The target is a DUF5110 domain-containing protein from Dysgonomonas sp., and the sequence used here may represent a single domain of it. The binding site lies mainly on β-strands, where exposed tyrosines and threonines are interspersed with charged side chains. All structures and outcomes described here are computed, and none is an experimental measurement.

Target sequence: MEDDWYEADVTYSNSNTGTKSKYTLVIRVFDDRVVEINFGNGSVHAGQNNNGYTYSGGDLTFYQNKQGKIIGADTTVRVYRNGRYEYYYVEL

The starting design is a 76-residue helical minibinder: SKKERLLRLFEELFRRYRDKLSREARGFVMIYHAMIEEGDLSVEDFAEQAERLLDSGRFDSPEFREVFSELLRFAQ

Predicted complex (target, then binder):
Amino acid sequence: MEDDWYEADVTYSNSNTGTKSKYTLVIRVFDDRVVEINFGNGSVHAGQNNNGYTYSGGDLTFYQNKQGKIIGADTTVRVYRNGRYEYYYVEL
Amino acid sequence: SKKERLLRLFEELFRRYRDKLSREARGFVMIYHAMIEEGDLSVEDFAEQAERLLDSGRFDSPEFREVFSELLRFAQ
């Protein structure tokens, strides 16, 4: 998948509430991994300059039709901060 | 372990039913999988939530009901 920014469906939950919310957000793909999720006024990203959080996951799984054409991709990103996990299911 | 076997069942059912589940239902499946894997949700607590989800009728498709019914049966 090309390294670029994509509009994606994102389902969010955290360990504290058990509720799940769905958004359309802009995300960044690098090397077949979701490496950034943008929330308008901020983002979470993979990298060493994380402001008190750990970003893990994001490796894309690709889905193919019977002809071998890629028809979708998804991943789950996990962000640990403030003693809690935040979960982002990203579908492209 | 029971946890690891449950997670493998999640993965098998998701692969089988993915394209017949709604986008929202796919998100529920995969977030529950992640929460159980990280230990944020016990197998027992998942079973309680799955039962409530099935009883609520929120995702009243045959595929969703099959996926969560199999997961619930295993988790109990």

Its second helix lies across the strands, with Met30, Ile31, Ala34 and Met35 covering a patch that includes the target's Thr76, Tyr87 and Tyr89. The first helix reaches the target's Tyr63. Each variant is made from the working design, the best so far, and compared with it; edits always refer to the binder.

The first variant is Gly27Ala, in the second helix, where glycine only grazes the target's Thr11 and Tyr89. It is a better predicted binder and becomes the working design. The alanine packs against both residues, and the binder's Phe14 gains contact with the target's Tyr63. The added methyl group probably fills a small gap while also favoring the helical backbone.

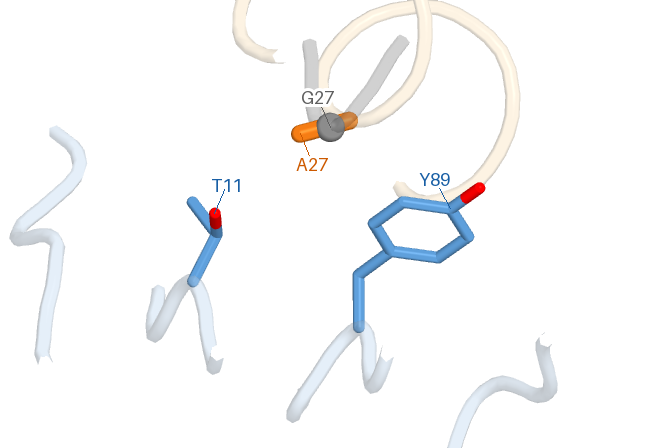
Gly27Ala beside the target's Thr11 and Tyr89, with the old side chain in gray, the new one in orange and target residues in blue. In every panel, a dashed line is a polar contact in that particular model; the text counts only contacts that most of the models share.

Arg26Lys alters the neighboring residue, which rests on the target's Tyr89 and forms a salt bridge with its Glu91. Predicted affinity falls, and arginine stays. Lysine makes both of the same contacts, so these do not explain the difference.

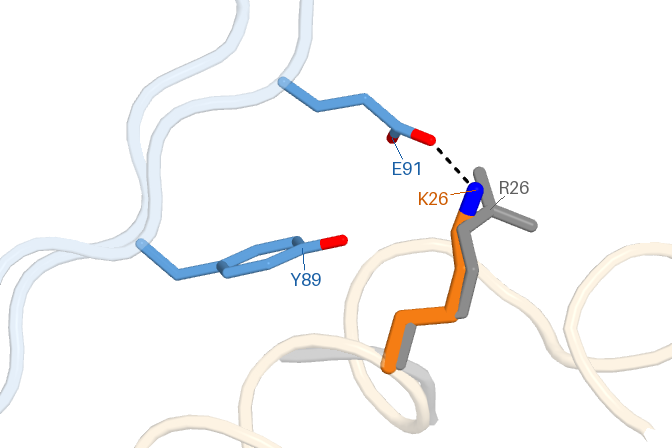
Arg26Lys with the target's Tyr89 and Glu91.

Arg23Ser and Glu38Phe change opposite ends of the second helix. Arg23 pairs with the target's Asp9, while Glu38 pairs with its Arg78, hydrogen bonds to Tyr85 and lies against Tyr85 and Tyr87. Together they are predicted to improve binding, and both are carried forward. Ser23 hydrogen bonds to the target's Lys22, Phe38 settles against its Ser56 and Arg78, and the binder's Asp40 takes over the salt bridge to Arg78. Gaining a ring's packing while retaining a partner for that charge may outweigh some lost contact along the helix, though neither edit can be credited alone.

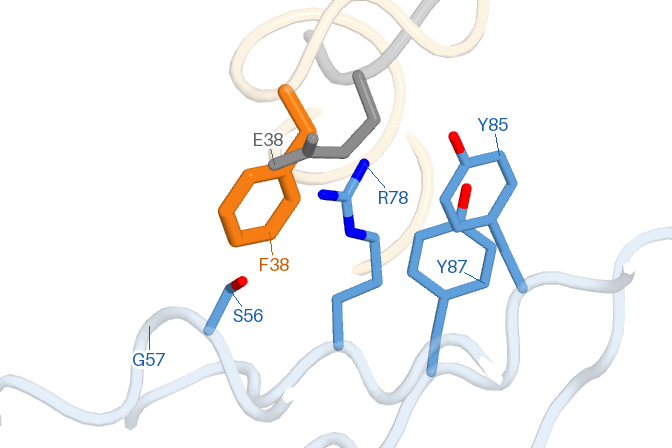
Glu38Phe among the target's Ser56, Gly57, Arg78, Tyr85 and Tyr87.

Ala34His places a ring where a methyl group meets the target's Thr76. Predicted binding is greatly reduced, and the edit is dropped. Histidine reaches the target's Arg78 and Tyr87 as well, but the binder's Ile31 loses the target's Lys20. A bulky, polar group here probably keeps the helix from seating closely.

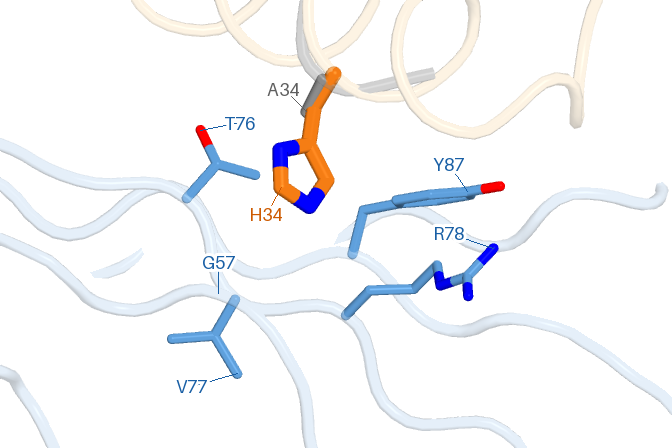
Ala34His facing the target's Thr76, Arg78 and Tyr87.

Ala27Gly removes the methyl group lying against the target's Thr11 and Tyr89. The variant is a poorer predicted binder, so alanine is retained. Glycine again scarcely reaches either residue, supporting the inference that the methyl group is useful even after the changes elsewhere in the helix.

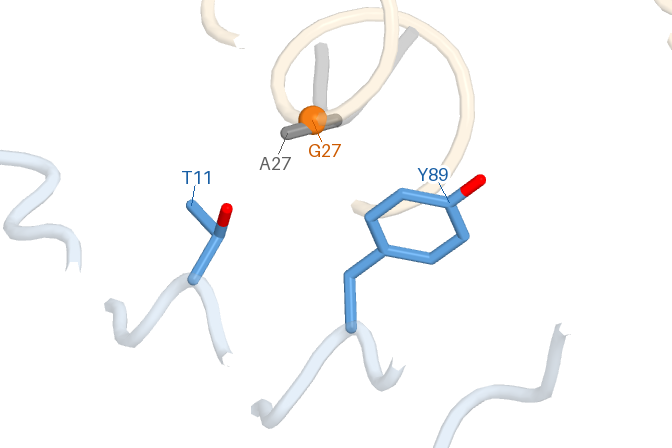
Ala27Gly next to the target's Thr11 and Tyr89.

In the first helix, Arg18Asp replaces a long side chain that leans on the target's Tyr63. Predicted affinity falls sharply, and the edit is rejected. Aspartate makes no lasting contact with the target. It is probably too short to cover the tyrosine, and its charge may be unwelcome near the target's Glu91.

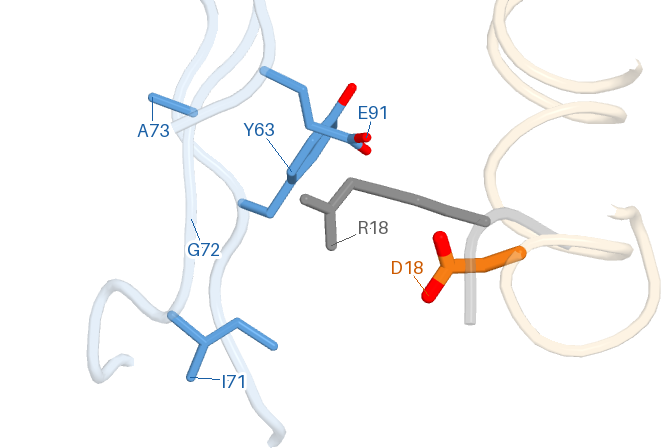
Arg18Asp near the target's Tyr63 and Glu91.

Arg18Trp is combined with Phe28Leu, changing residues that touch the target's Tyr63 and Lys20, respectively. This is a much poorer predicted binder, and neither edit is kept. Tryptophan spreads over the target's Tyr63, Ile71 and Gly72, and leucine still meets Lys20, although the binder's Ile31 no longer does. The large indole may fit awkwardly, but its effect cannot be separated from that of the leucine.

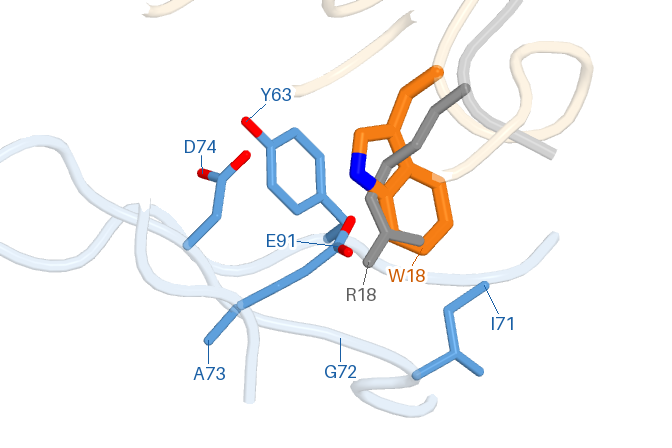
Arg18Trp with the target's Tyr63, Ile71 and Gly72.

Arg18Met offers the target's Tyr63 an uncharged chain in place of arginine. Predicted binding is essentially unchanged, and the working design keeps Arg18. Methionine preserves the tyrosine contact, suggesting that a long, flexible side chain matters more here than a positive charge.

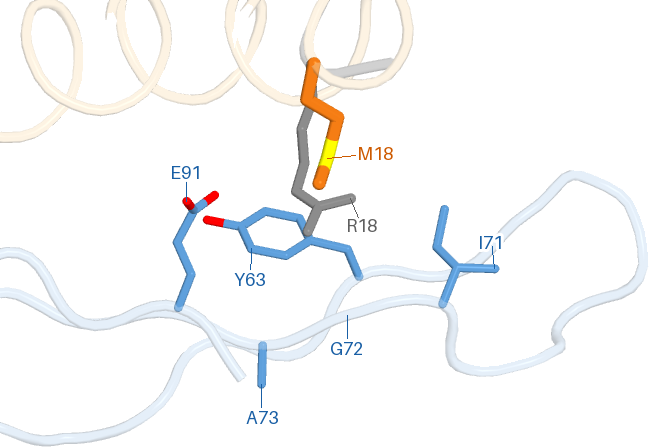
Arg18Met alongside the target's Tyr63.

Phe28Glu substitutes an acid for the ring in the second helix that rests against the target's Lys20. Predicted affinity rises, and the edit enters the working design. Glutamate forms a salt bridge with the lysine, which probably suits this charged loop residue better than nonpolar contact does. The gain comes even though the binder's Arg58 now sits near the like charge of Lys20.

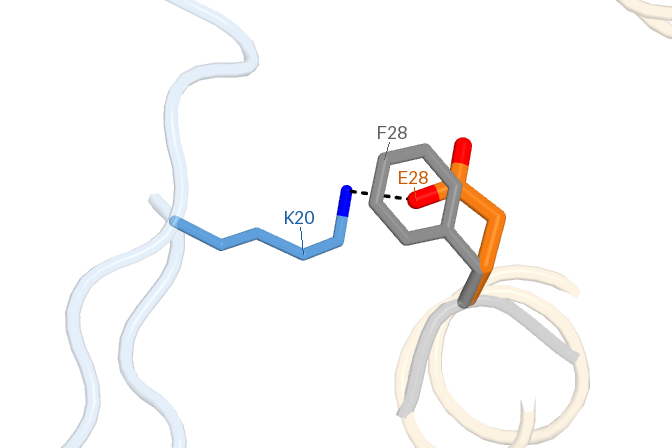
Phe28Glu opposite the target's Lys20.

Arg15Asp and Arg26Tyr come next. Arg15 hydrogen bonds to the backbone of the target's Phe62 and lies against its Tyr63, while Arg26 pairs with its Glu91. The combination is predicted to impair binding severely and is discarded. Asp15 has no steady partner, Tyr26 meets the target's Tyr89 without replacing the salt bridge, and the binder's Phe14 loses Tyr63. Either substitution could be responsible, since each removes a polar anchor.

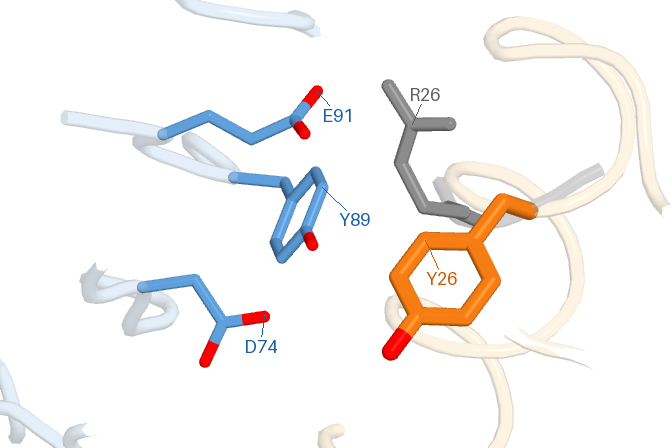
Arg26Tyr near the target's Asp74, Tyr89 and Glu91.

Glu28Pro and Phe38Ile replace the partner of the target's Lys20 and the ring lying over its Ser56, Gly57 and Arg78. Predicted binding is reduced, so both are set aside. Proline makes no stable contact and may distort the helix, while isoleucine touches the target's Tyr85 and Tyr87 instead of the former patch. The lost salt bridge and the shifted packing could both contribute.

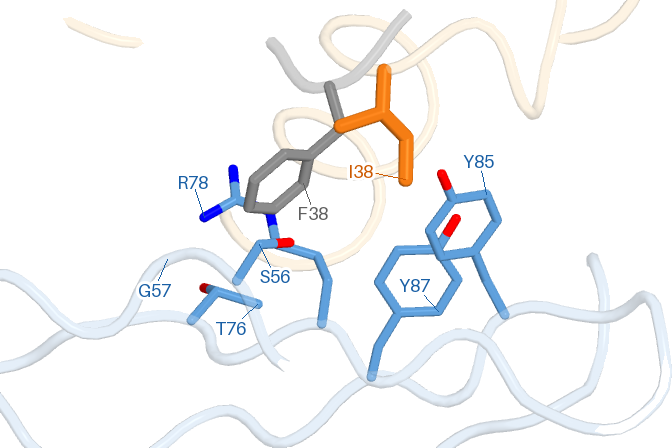
Phe38Ile among the target's Ser56, Gly57, Arg78, Tyr85 and Tyr87.

Phe38Arg puts a positive charge in place of that same ring over the target's Ser56, Gly57 and Arg78. The result is a poorer predicted binder, and phenylalanine remains. The new arginine lies against the target's Arg78 and Tyr87, leaving Ser56 and Gly57. Bringing like charges together probably costs more than this packing returns.

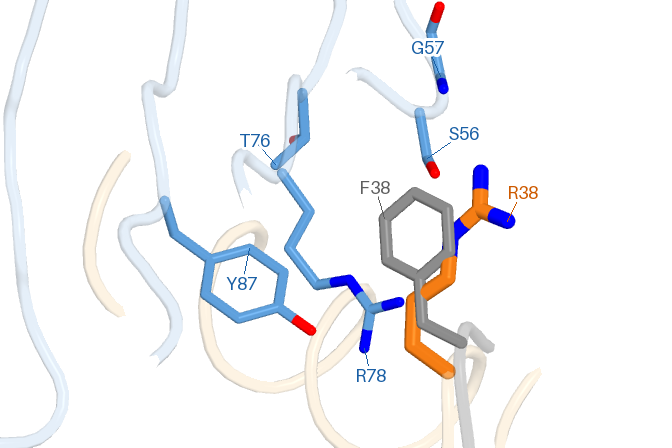
Phe38Arg with the target's Ser56, Gly57, Arg78 and Tyr87.

Arg26Phe exchanges the salt bridge partner of the target's Glu91 for an aromatic residue. Predicted affinity falls steeply, and the edit is not adopted. The ring only brushes the target's Asp74 and Tyr89, and the binder's Phe14 and Arg15 both lose their packing against Tyr63. A positive charge at position 26 appears to suit this acidic spot and may help hold the first helix in place.

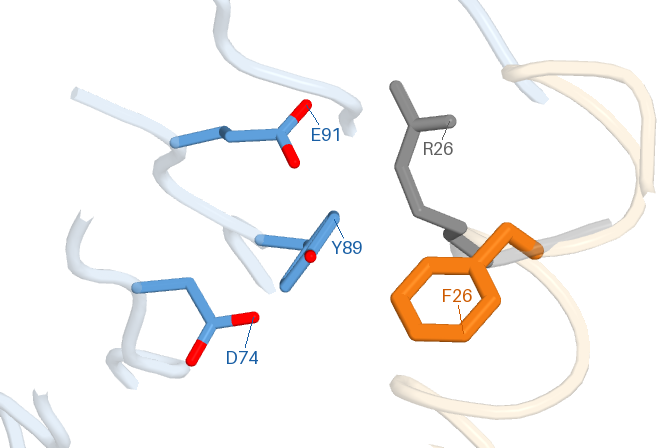
Arg26Phe beside the target's Asp74, Tyr89 and Glu91.

Arg26Met is paired with Asp40Trp. Arg26 bridges to the target's Glu91, and Asp40, in the loop after the second helix, bridges to its Arg78, touches Tyr85 and hydrogen bonds to Tyr87. Predicted binding is strongly reduced, and the working design stands. The complex cannot be modelled with confidence, so no new contacts can be assigned. Removing both charged anchors is a plausible cause, with the share of each unknown.

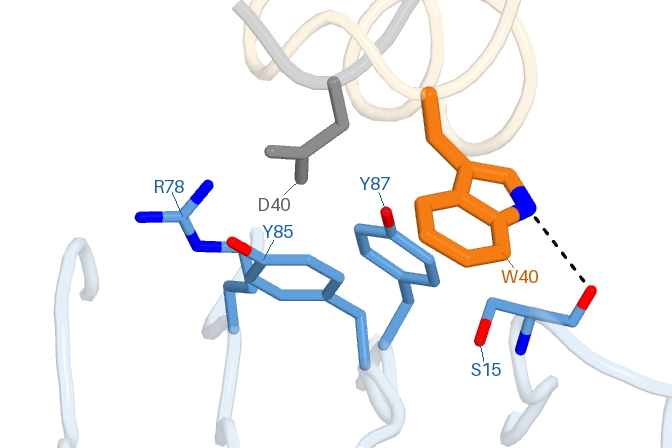
Asp40Trp with the target's Arg78, Tyr85 and Tyr87.

Phe14Leu shrinks a residue in the first helix that packs against the target's Tyr63. It is predicted to impair binding markedly and is rejected. Leucine makes only glancing contact with the target's Tyr63 and Asp74, and the binder's Arg15 also loses its packing on Tyr63. The binder's Arg18 gains salt bridges to the target's Asp74 and Glu91, but these apparently cannot compensate for looser packing around the tyrosine.

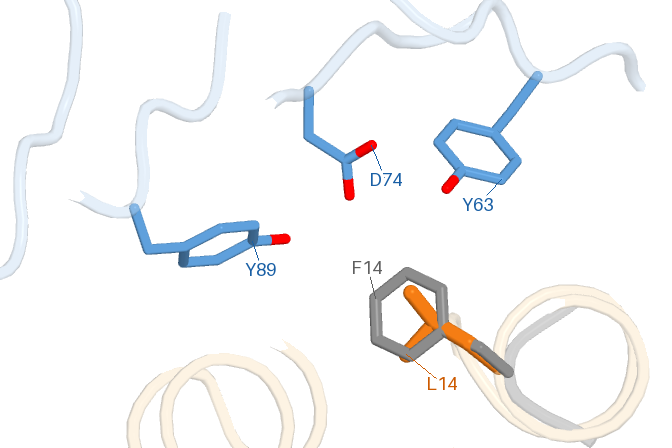
Phe14Leu near the target's Tyr63, Asp74 and Tyr89.

Arg26Lys returns, now with Asp45Ala. Arg26 pairs with the target's Glu91, whereas Asp45, in the third helix, has no regular target contact. Predicted binding is about the same, and neither edit is carried forward. Lysine keeps the salt bridge and touches the target's Tyr89, the binder's Arg18 also pairs with Glu91, and Ala45 makes no steady contact. Why lysine is tolerated here but was not earlier is unclear, since both the accompanying edit and the working design differ.

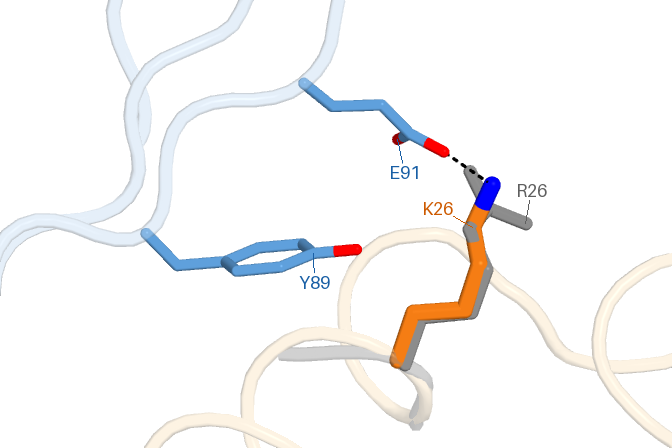
Arg26Lys against the target's Tyr89 and Glu91.

Phe38Trp enlarges the ring covering the target's Ser56, Gly57 and Arg78. Predicted affinity holds roughly level, so Phe38 is kept. Tryptophan retains these contacts and extends to the target's Thr76 and Tyr87. There seems to be room for a larger ring, but no evident benefit from the extra coverage.

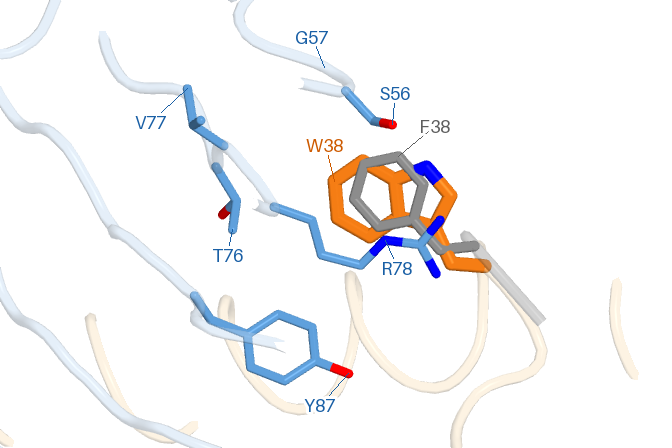
Phe38Trp over the target's Ser56, Gly57, Thr76, Arg78 and Tyr87.

Phe14Leu and Arg18Leu together change residues that both rest on the target's Tyr63. This variant is a poorer predicted binder and is not retained. Both leucines pack against the tyrosine, and the loss is smaller than with Phe14Leu alone. Leu18 may partly restore the nonpolar surface there, although the pair still falls short of phenylalanine and arginine.

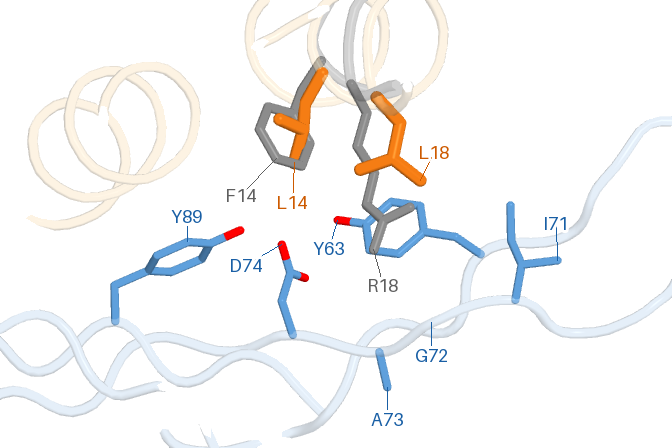
Phe14Leu and Arg18Leu around the target's Tyr63.

Phe38Leu substitutes an aliphatic side chain for the ring over the target's Ser56, Gly57 and Arg78. Predicted binding is effectively unchanged, leaving the working design as it is. Leucine keeps only the Arg78 contact, suggesting that nonpolar packing against this arginine is sufficient and an aromatic ring is optional.

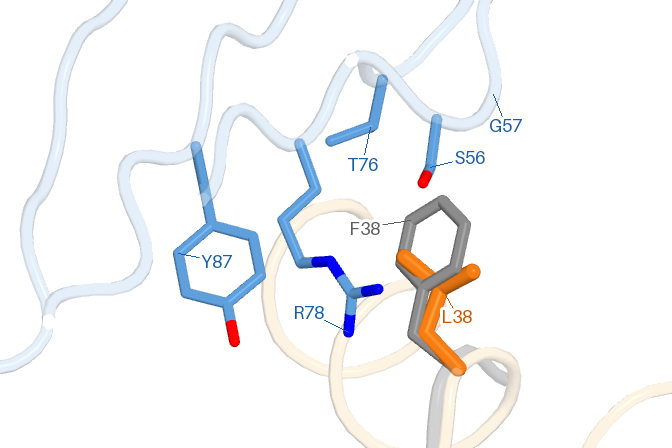
Phe38Leu with the target's Ser56, Gly57 and Arg78.

The best design overall carries Arg23Ser, Gly27Ala, Phe28Glu and Glu38Phe. It is a far better predicted binder than the starting design, and its interface is modelled with confidence.

Final sequence: SKKERLLRLFEELFRRYRDKLSSEARAEVMIYHAMIEFGDLSVEDFAEQAERLLDSGRFDSPEFREVFSELLRFAQ

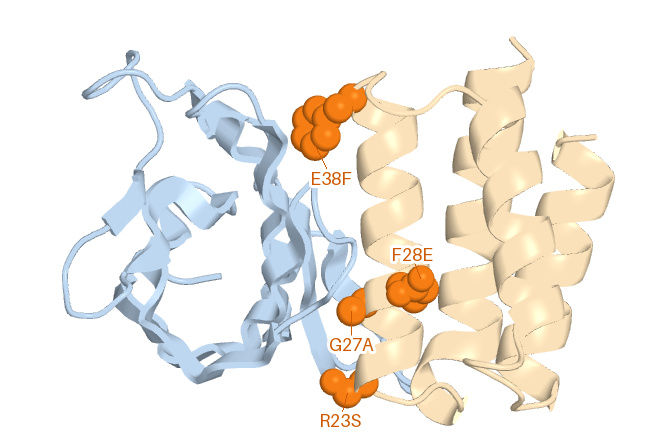
The final complex, with the target in pale blue, the binder in pale orange and side chains that differ from the start as orange spheres.

For this target, the predictions favor a closely seated helix with a nonpolar center and complementary charges around it. On the binder, alanine is preferred to glycine at position 27 and to histidine at 34. Met30, Ile31 and Met35 cover the target's Tyr87 and Tyr89, although they were never varied. Position 38 accepts phenylalanine, tryptophan or leucine against the target's Arg78. Around the target's Tyr63, the predictions favor phenylalanine at binder position 14 and a long, flexible arginine or methionine at 18.

The favored charges are glutamate at binder position 28 for the target's Lys20 and a basic residue at 26 for its Glu91, with arginine more dependable than lysine. The binder's Arg15, Ser23 and Asp40 supply further polar contacts, though none was tested in isolation. The predictions argue against an acid at 18, an uncharged residue at 26, a bulky ring at 34 and a positive charge at 38, and they give little reason to enlarge a side chain merely so that it touches more of the target.